Engineer: The target is a TonB family protein from Sedimenticola selenatireducens, possibly just one domain: MRNLYVTQLLKHIEQFKNYPLPARKRNIEGQVKVSFSLSASGILSGLQVTGGHALLNKATQRALERALPLPPSQVPVEWPIQVSFYLKYSLSM

The starting binder is a nanobody: EVQLQASGGGLVQPGGSLRLSCAASGITSRIRLISWYRQAPGKQREVVATIFSGGTEYYQDSVEGRFTISRDMAKNTVYLQMNSLKPEDTAVYFCNAEVRRPGPTEYWGQGTQVTVSS

Modelled complex:
């Protein structure tokens, strides 16, 4: 149940990922870890965007902002939901 | 149509490592994501890790830091590197692909047994 909803959230969020041009020009690659708690009312709390180069972390934070509001759950889940994942920035993908 | 072949299971001691492979064939360009699931006896099948076509990685809390999902685009193969294995990781592991419409949107591979025991 929860895992189906998390997969839906990540498909949605990934649509807003953009490789920042300054990082692309400098061949900066890496992963960015994202974690947050999501409430039934759609509020994110405890947001952490870490692990990557500063340009990638910032691009990831902007992607999350553009992805709001997150889609509602079509399945019953226990709220709040802890969400954690890694976005990957790779020039050879 | 997509076919998935999972392999790499076995018997290991606690603290050991295994690498599972999920080889995809057929119309693989439609694959949106590949997940590893596991099912222990008497329990519901649960997702372990997922890799999306854009490279996003998701991990179940109990395996984060110990398991790494990855892919080899040239071989159309997804791997699950399992380190620091615990008896609680004992299960049959399955790979699953979600694909774009039209047609069936989900495909399963055969299971591969992972047993962690001293």
């Amino acid at each position: 149940m929860r895992n189906l909803y998390v997969t839906q959230l990540l498909k949605h969020i990934e649509q807003f990922k953009n490789y920042p041009l300054p990082a692309r020009k400098r061949n900066i690659e890496g992963q960015v870890k994202v974690s947050f708690s999501l409430s039934a009312s759609g509020i994110l709390s405890g947001l952490q965007v870490t692990g990557g180069h500063a340009l990638l972390n910032k691009a990831t934070q902007r992607a999350l902002e553009r992805a709001l509001p997150l889609p509602p759950s079509q399945v019953p889940v226990e709220w709040p939901i802890q969400v954690s994942f890694y976005l990957k920035y790779s020039l050879s993908m | 149509e997509v076919q998935l072949q999972a392999s790499g299971g076995g018997l290991v001691q606690p603290g050991g490592s295994l690498r599972l492979s999920c080889a995809a064939s057929g119309i693989t360009s439609r694959i949106r994501l590949i997940s590893w699931y596991r099912q222990a006896p008497g329990k519901q099948r649960e997702v372990v890790a997922t890799i999306f076509s854009g490279g996003t990685e998701y991990y179940q809390d109990s395996v984060e830091g110990r398991f790494t999902i990855s892919r080899d685009m040239a071989k159309n193969t997804v791997y699950l590197q399992m380190n620091s294995l615990k008896p609680e990781d004992t299960a049959v592991y399955f790979c699953n692909a979600e694909v774009r419409r039209p047609g069936p949107t989900e495909y399963w591979g055969q299971g591969t047994q992972v047993t962690v025991s001293s």

With both chains numbered sequentially, rather than by an antibody scheme, where is the site?

Analyst: The binder's CDR2 lies between a target helix carrying Leu10, Lys11 and Glu14 and a target strand carrying Phe85, Tyr86 and Leu87. None of these binders has been made or assayed, so structures and outcomes alike are computed. Each candidate is compared with the reference, the best design so far.

Engineer: What about tyrosine in place of the binder's Gly55, whose backbone hydrogen-bonds to target Glu14?

Analyst: That is predicted to destabilize the complex greatly, leaving no reliable pose. The loop may need glycine's small size or backbone freedom.

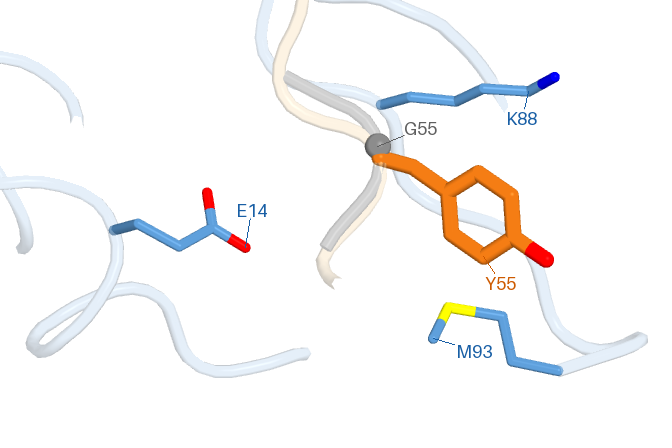
Tyrosine in place of Gly55 near target Glu14, Lys88 and Met93, with old side chains gray, new ones orange and target residues blue. Throughout, dashed lines are the polar contacts of just the one model drawn; the description keeps to bonds found in a majority of the models.

Engineer: Take glutamine in place of Ser53 with tyrosine in place of Glu98. The serine has no lasting contact; the glutamate forms a salt bridge with target Lys11.

Analyst: Severe destabilization is predicted, and the binder's position becomes uncertain. Losing the charge pair is a plausible cause, but the edits aren't separated.

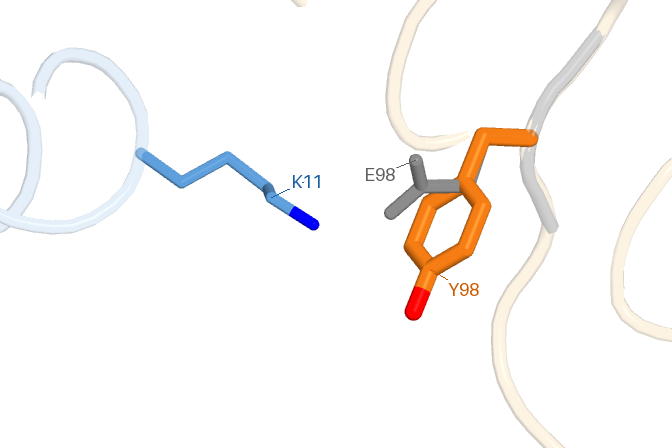
Tyrosine in place of Glu98, overlaid on the reference pose by target Lys11.

Engineer: Binder Tyr58 hydrogen-bonds to target Asn3 and rests against Val6 and Leu10. And threonine in place of Tyr58?

Analyst: The complex is predicted to be far less stable, with no trustworthy arrangement. Threonine is probably too short to cover that hydrophobic patch.

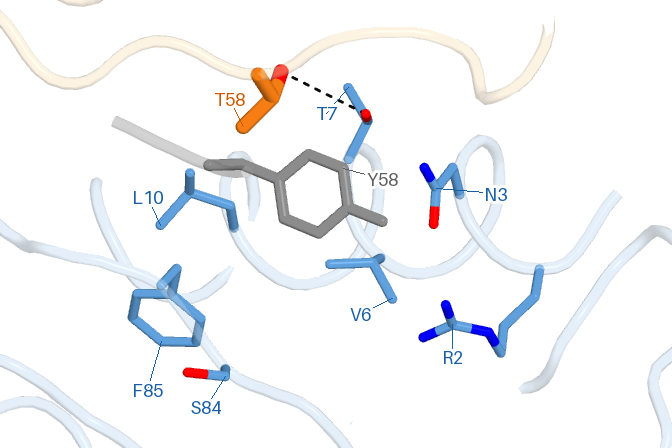
Threonine in place of Tyr58, near target Asn3, Val6 and Leu10.

Engineer: How does histidine in place of Thr56 fare? The threonine hydrogen-bonds to target Glu14 through side chain and backbone, and touches Phe85 and Leu87.

Analyst: It is predicted to destabilize the complex sharply, and no clear pose emerges. A rigid, polar ring may fit poorly between helix and strand.

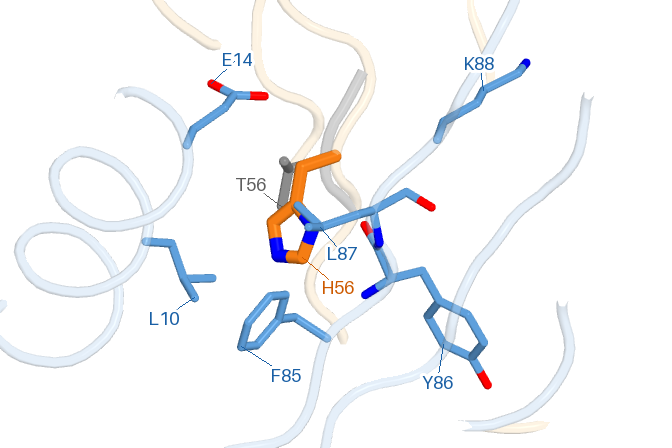
Histidine in place of Thr56, overlaid on the reference pose near target Glu14, Phe85 and Leu87.

Engineer: In CDR3, what of threonine in place of Arg101, which has no consistent target contact?

Analyst: The prediction is a less stable complex. The threonine makes no steady contact either. Binder Glu98 gains packing against target Lys11, while binder Phe52 loses target Thr7 and binder Gly55 loses its bond to target Glu14. The effect seems indirect.

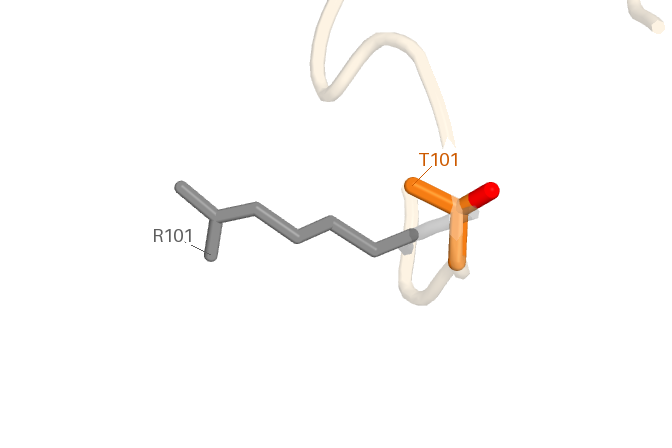
Threonine in place of Arg101, with no target residue close enough to draw.

Engineer: Suppose we put valine in place of Gly55, the residue with a backbone bond to target Glu14.

Analyst: Valine is predicted to destabilize the complex heavily, with no dependable pose. It is much smaller than tyrosine, so backbone shape may matter as much as room.

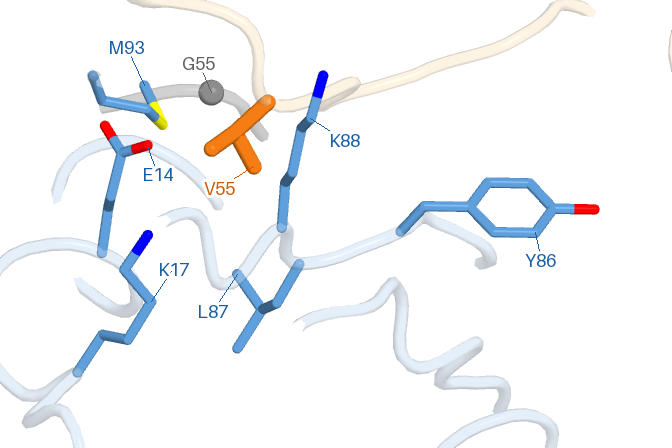
Valine in place of Gly55, overlaid on the reference pose near target Glu14 and Lys88.

Engineer: Consider tyrosine in place of Thr56 with tryptophan in place of Glu57. The threonine meets target Glu14, Phe85 and Leu87; the glutamate hydrogen-bonds to target Gln31 and pairs backbones with Tyr86.

Analyst: A large loss of stability is predicted, and the pose is unresolved. Adjacent bulky rings could crowd the strand, though either might suffice.

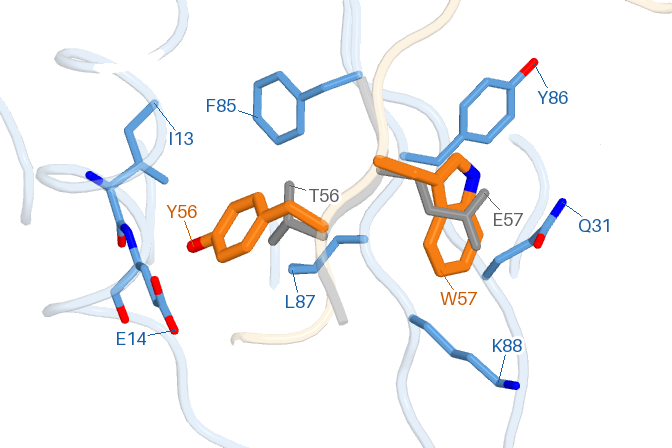
Tyrosine in place of Thr56 and tryptophan in place of Glu57, near target Glu14, Gln31 and Tyr86.

Engineer: CDR1's Arg32 sits near target Lys11, both positive, and binder Tyr58 contacts target Asn3, Val6 and Leu10. What about glutamate in place of Arg32 with glycine in place of Tyr58?

Analyst: Together they are predicted to destabilize the complex greatly, without a credible pose. Removing the ring could explain this, as with threonine, so the charge reversal can't be judged.

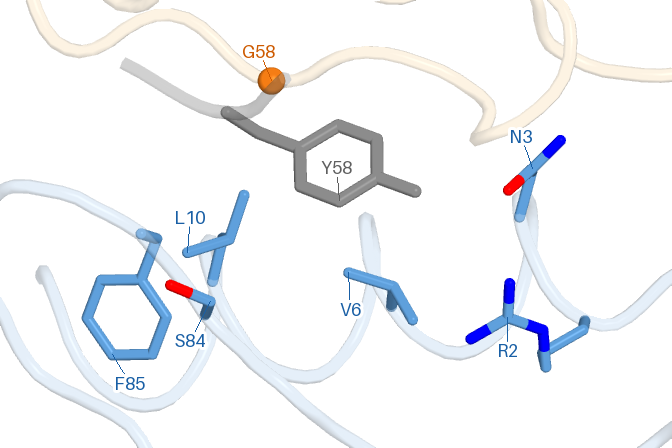
Glycine in place of Tyr58, near target Asn3, Val6 and Leu10.

Engineer: And leucine in place of Glu57, which bonds to target Gln31 and the Tyr86 backbone?

Analyst: This edit is predicted to stabilize the complex, and the candidate becomes the reference. Leucine gives up Gln31 but keeps the backbone pairing and packs against Tyr86, while binder Thr56 gains contact with target Leu10. Covering the aromatic ring seems worth more than the lost hydrogen bond.

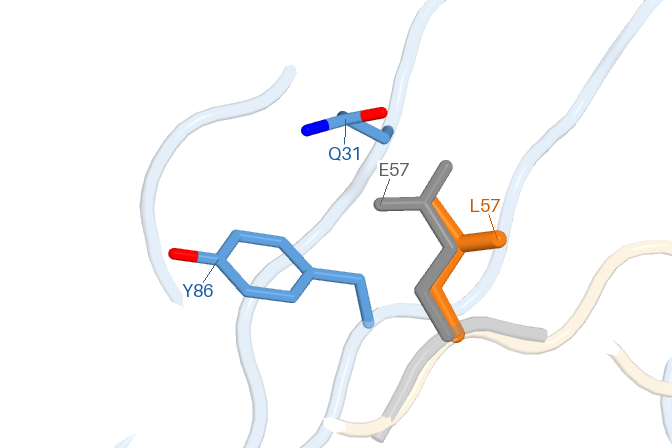
Leucine in place of Glu57, beside target Gln31 and Tyr86.

Engineer: With Leu57 carried forward, take tyrosine in place of Arg32 and asparagine in place of Gly54. The arginine now touches target Lys11; the glycine's backbone bonds to target Glu14 and Lys17.

Analyst: The modelled complex is strongly destabilized, its geometry uncertain. A side chain at 54 may disturb the turn, but the tyrosine could also contribute.

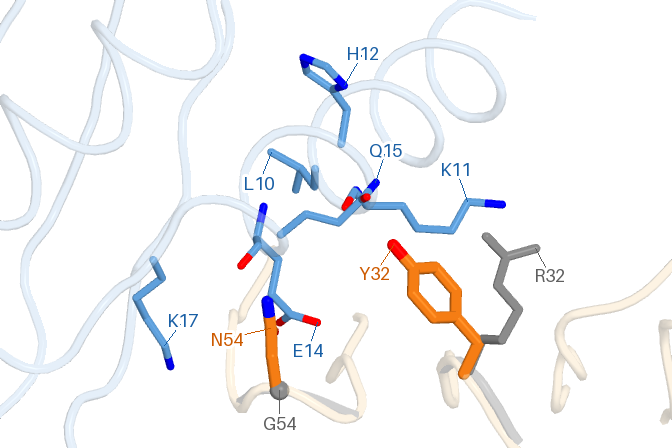
Tyrosine in place of Arg32 and asparagine in place of Gly54, overlaid on the reference pose near target Lys11, Glu14 and Lys17.

Engineer: What does glycine in place of Pro102 do? That CDR3 proline has no regular target contact.

Analyst: Predicted stability is about the same, so the reference stays. Glycine also remains off the interface, where added flexibility apparently matters little.

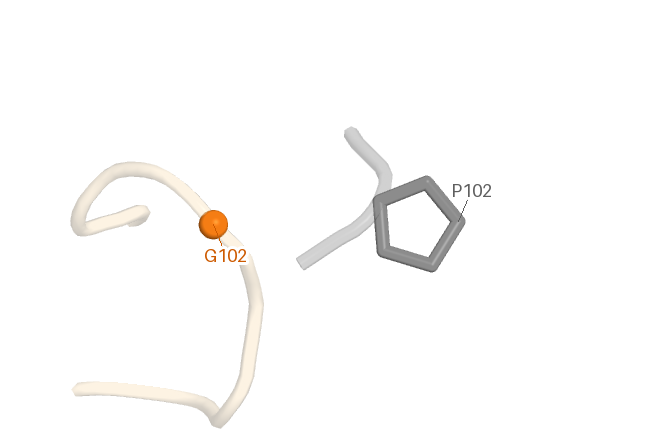
Glycine in place of Pro102, with the old binder overlaid on the new pose and no target residue close enough to draw.

Engineer: What about histidine in place of both Phe52 and Ser53? The phenylalanine lies against target Thr7, Leu10 and Lys11; the serine only grazes Glu14.

Analyst: The pair is predicted to destabilize the complex severely, and no convincing pose remains. A more polar ring may suit that helix face poorly, or position 53 may lack room.

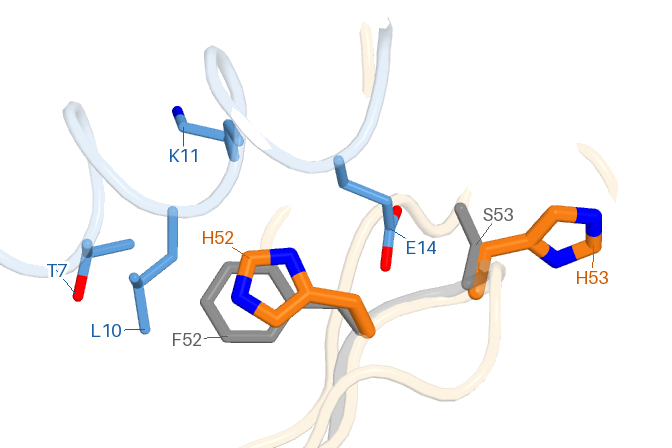
Histidines in place of Phe52 and Ser53, overlaid on the reference pose near target Thr7, Leu10, Lys11 and Glu14.

Engineer: How about leucine in place of Glu98, the salt-bridge partner of target Lys11?

Analyst: Predicted stability falls steeply, with no reliable placement. This edit stands alone, which supports the inference that Lys11 needs an opposite charge.

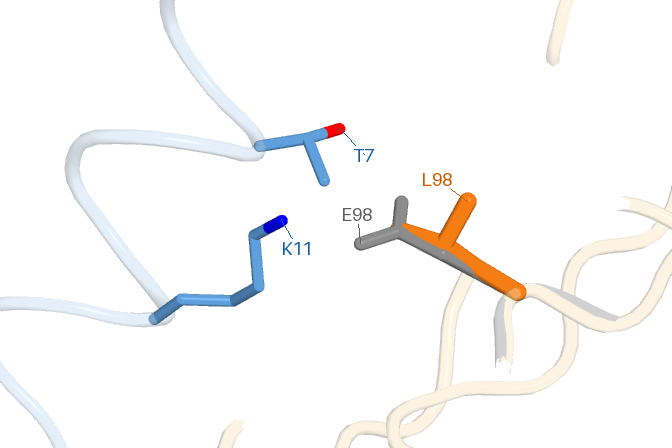
Leucine in place of Glu98, overlaid on the reference pose near target Thr7 and Lys11.

Engineer: Take alanine in place of Gly55 and lysine in place of Leu57. The glycine's backbone bonds to target Glu14; the leucine pairs with and covers Tyr86.

Analyst: They are predicted to destabilize the complex greatly, leaving the pose in doubt. That fits a need for glycine at 55, though putting a charge against Tyr86 may also cost something.

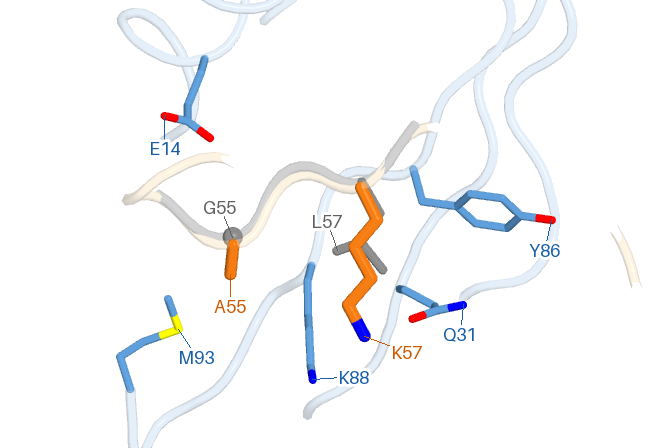
Alanine in place of Gly55 and lysine in place of Leu57, overlaid on the reference pose near target Glu14 and Tyr86.

Engineer: Binder Thr56 now touches target Leu10 and Leu87 and still bonds to Glu14. What of leucine in place of Thr56?

Analyst: Stability is predicted to hold roughly level, so the edit isn't kept. Leucine loses the hydrogen bonds but packs against target Leu10, Glu14, Phe85 and Leu87. Binder Phe52 gains contact with target Glu14, and binder Gly55 pairs backbones with target Lys88. These gains may offset the lost bonds.

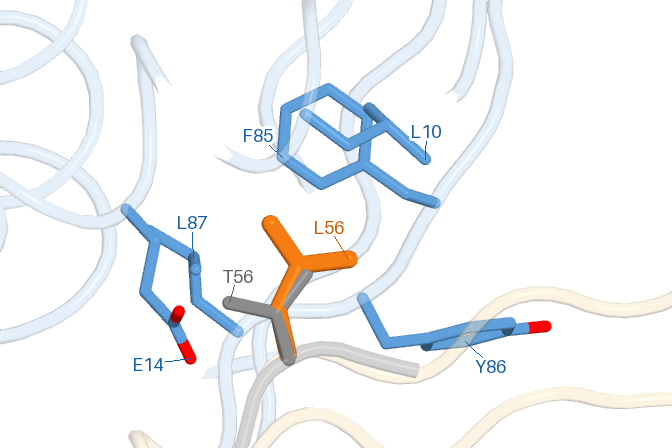
Leucine in place of Thr56, among target Leu10, Glu14, Phe85 and Leu87.

Engineer: And glutamate in place of Tyr59, which leans on target Tyr86?

Analyst: Major destabilization is predicted, with no settled pose. The edit trades aromatic packing for a charge, which probably suits Tyr86 poorly.

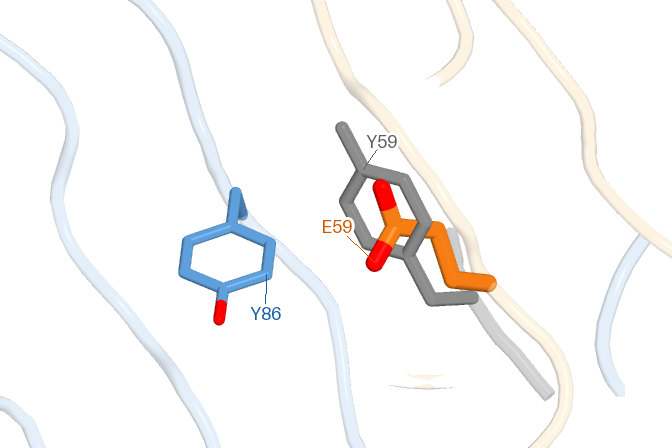
Glutamate in place of Tyr59, beside target Tyr86.

Engineer: Consider tryptophan in place of Arg32, beside target Lys11, with aspartate in place of Gly54, which bonds to target Glu14 and Lys17.

Analyst: This candidate is predicted to be far less stable and can't be placed with confidence. Aspartate might repel Glu14 or strain the turn, but the tryptophan's share is unknown.

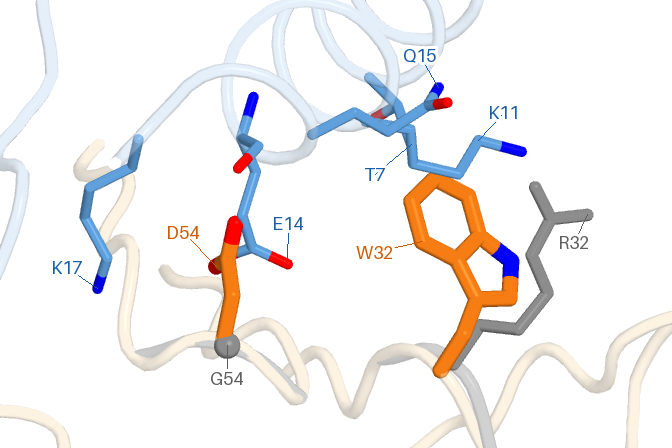
Tryptophan in place of Arg32 and aspartate in place of Gly54, overlaid on the reference pose near target Lys11, Glu14 and Lys17.

Engineer: What about leucine in place of Arg32 with isoleucine in place of Thr56? The arginine touches target Lys11; the threonine meets Leu10, Leu87 and Glu14.

Analyst: The pair is predicted to stabilize the complex and becomes the reference. Leu32 has no steady contact, while Ile56 nestles against target Leu10, Ile13, Glu14 and Phe85. Binder Tyr37 gains packing and a hydrogen bond with target Arg2, and binder Phe52 reaches target Glu14. Binder Leu33 loses target Lys11, and binder Gly55 its Glu14 bond. Relieved charge repulsion, better hydrophobic fit or both could be responsible.

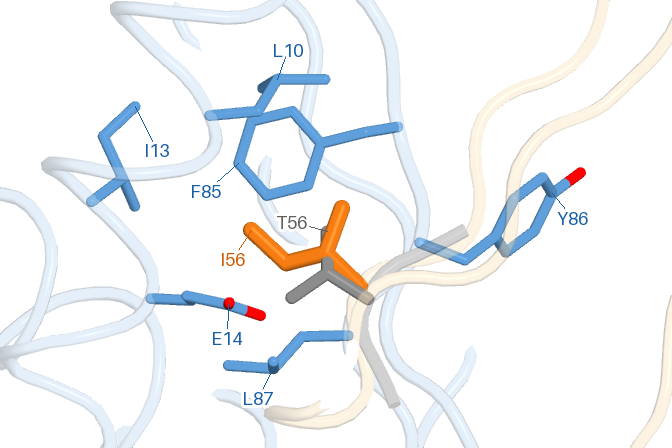
Isoleucine in place of Thr56, among target Leu10, Ile13, Glu14 and Phe85.

Engineer: Which design is best overall?

Analyst: The one carrying Leu32, Ile56 and Leu57, predicted to form a far more stable complex than the start, with a confidently modelled interface: EVQLQASGGGLVQPGGSLRLSCAASGITSRILLISWYRQAPGKQREVVATIFSGGILYYQDSVEGRFTISRDMAKNTVYLQMNSLKPEDTAVYFCNAEVRRPGPTEYWGQGTQVTVSS

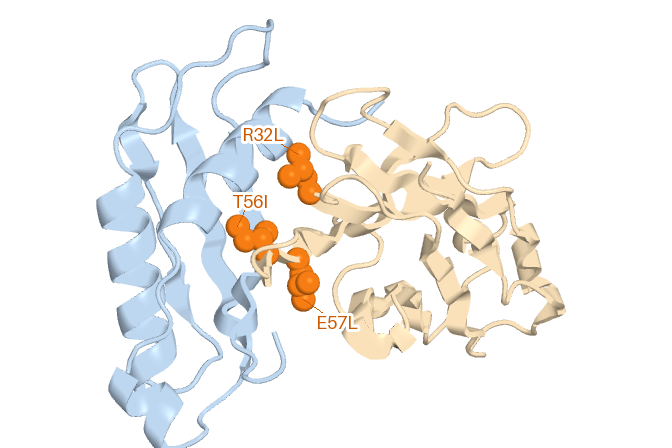
The whole final complex, target pale blue and binder pale orange, with side chains that differ from the start as orange spheres.

Engineer: So what does this target want from a binder?

Analyst: The predictions favor hydrophobic cover for both helix and strand. On the binder, that means aromatic Phe52 and Tyr58 against target Leu10, an aliphatic side chain such as isoleucine at 56 between helix and strand, and Leu57 and Tyr59 against target Tyr86, with the backbone pairing at 57 preserved.

They also favor glycine at binder 55 and, less certainly, 54, whose backbone bonds to target Glu14 and Lys17. Binder Glu98 should stay acidic, since it pairs with target Lys11 and, in the final model, Arg2. Binder Glu64 bridges to target Lys33, though no candidate tests it. Leucine at binder 32 is supported only alongside Ile56.

They argue against rings at binder 56, shrinking Tyr58, an acid at 59, and assuming that a residue without contacts, like binder Arg101, is free to change.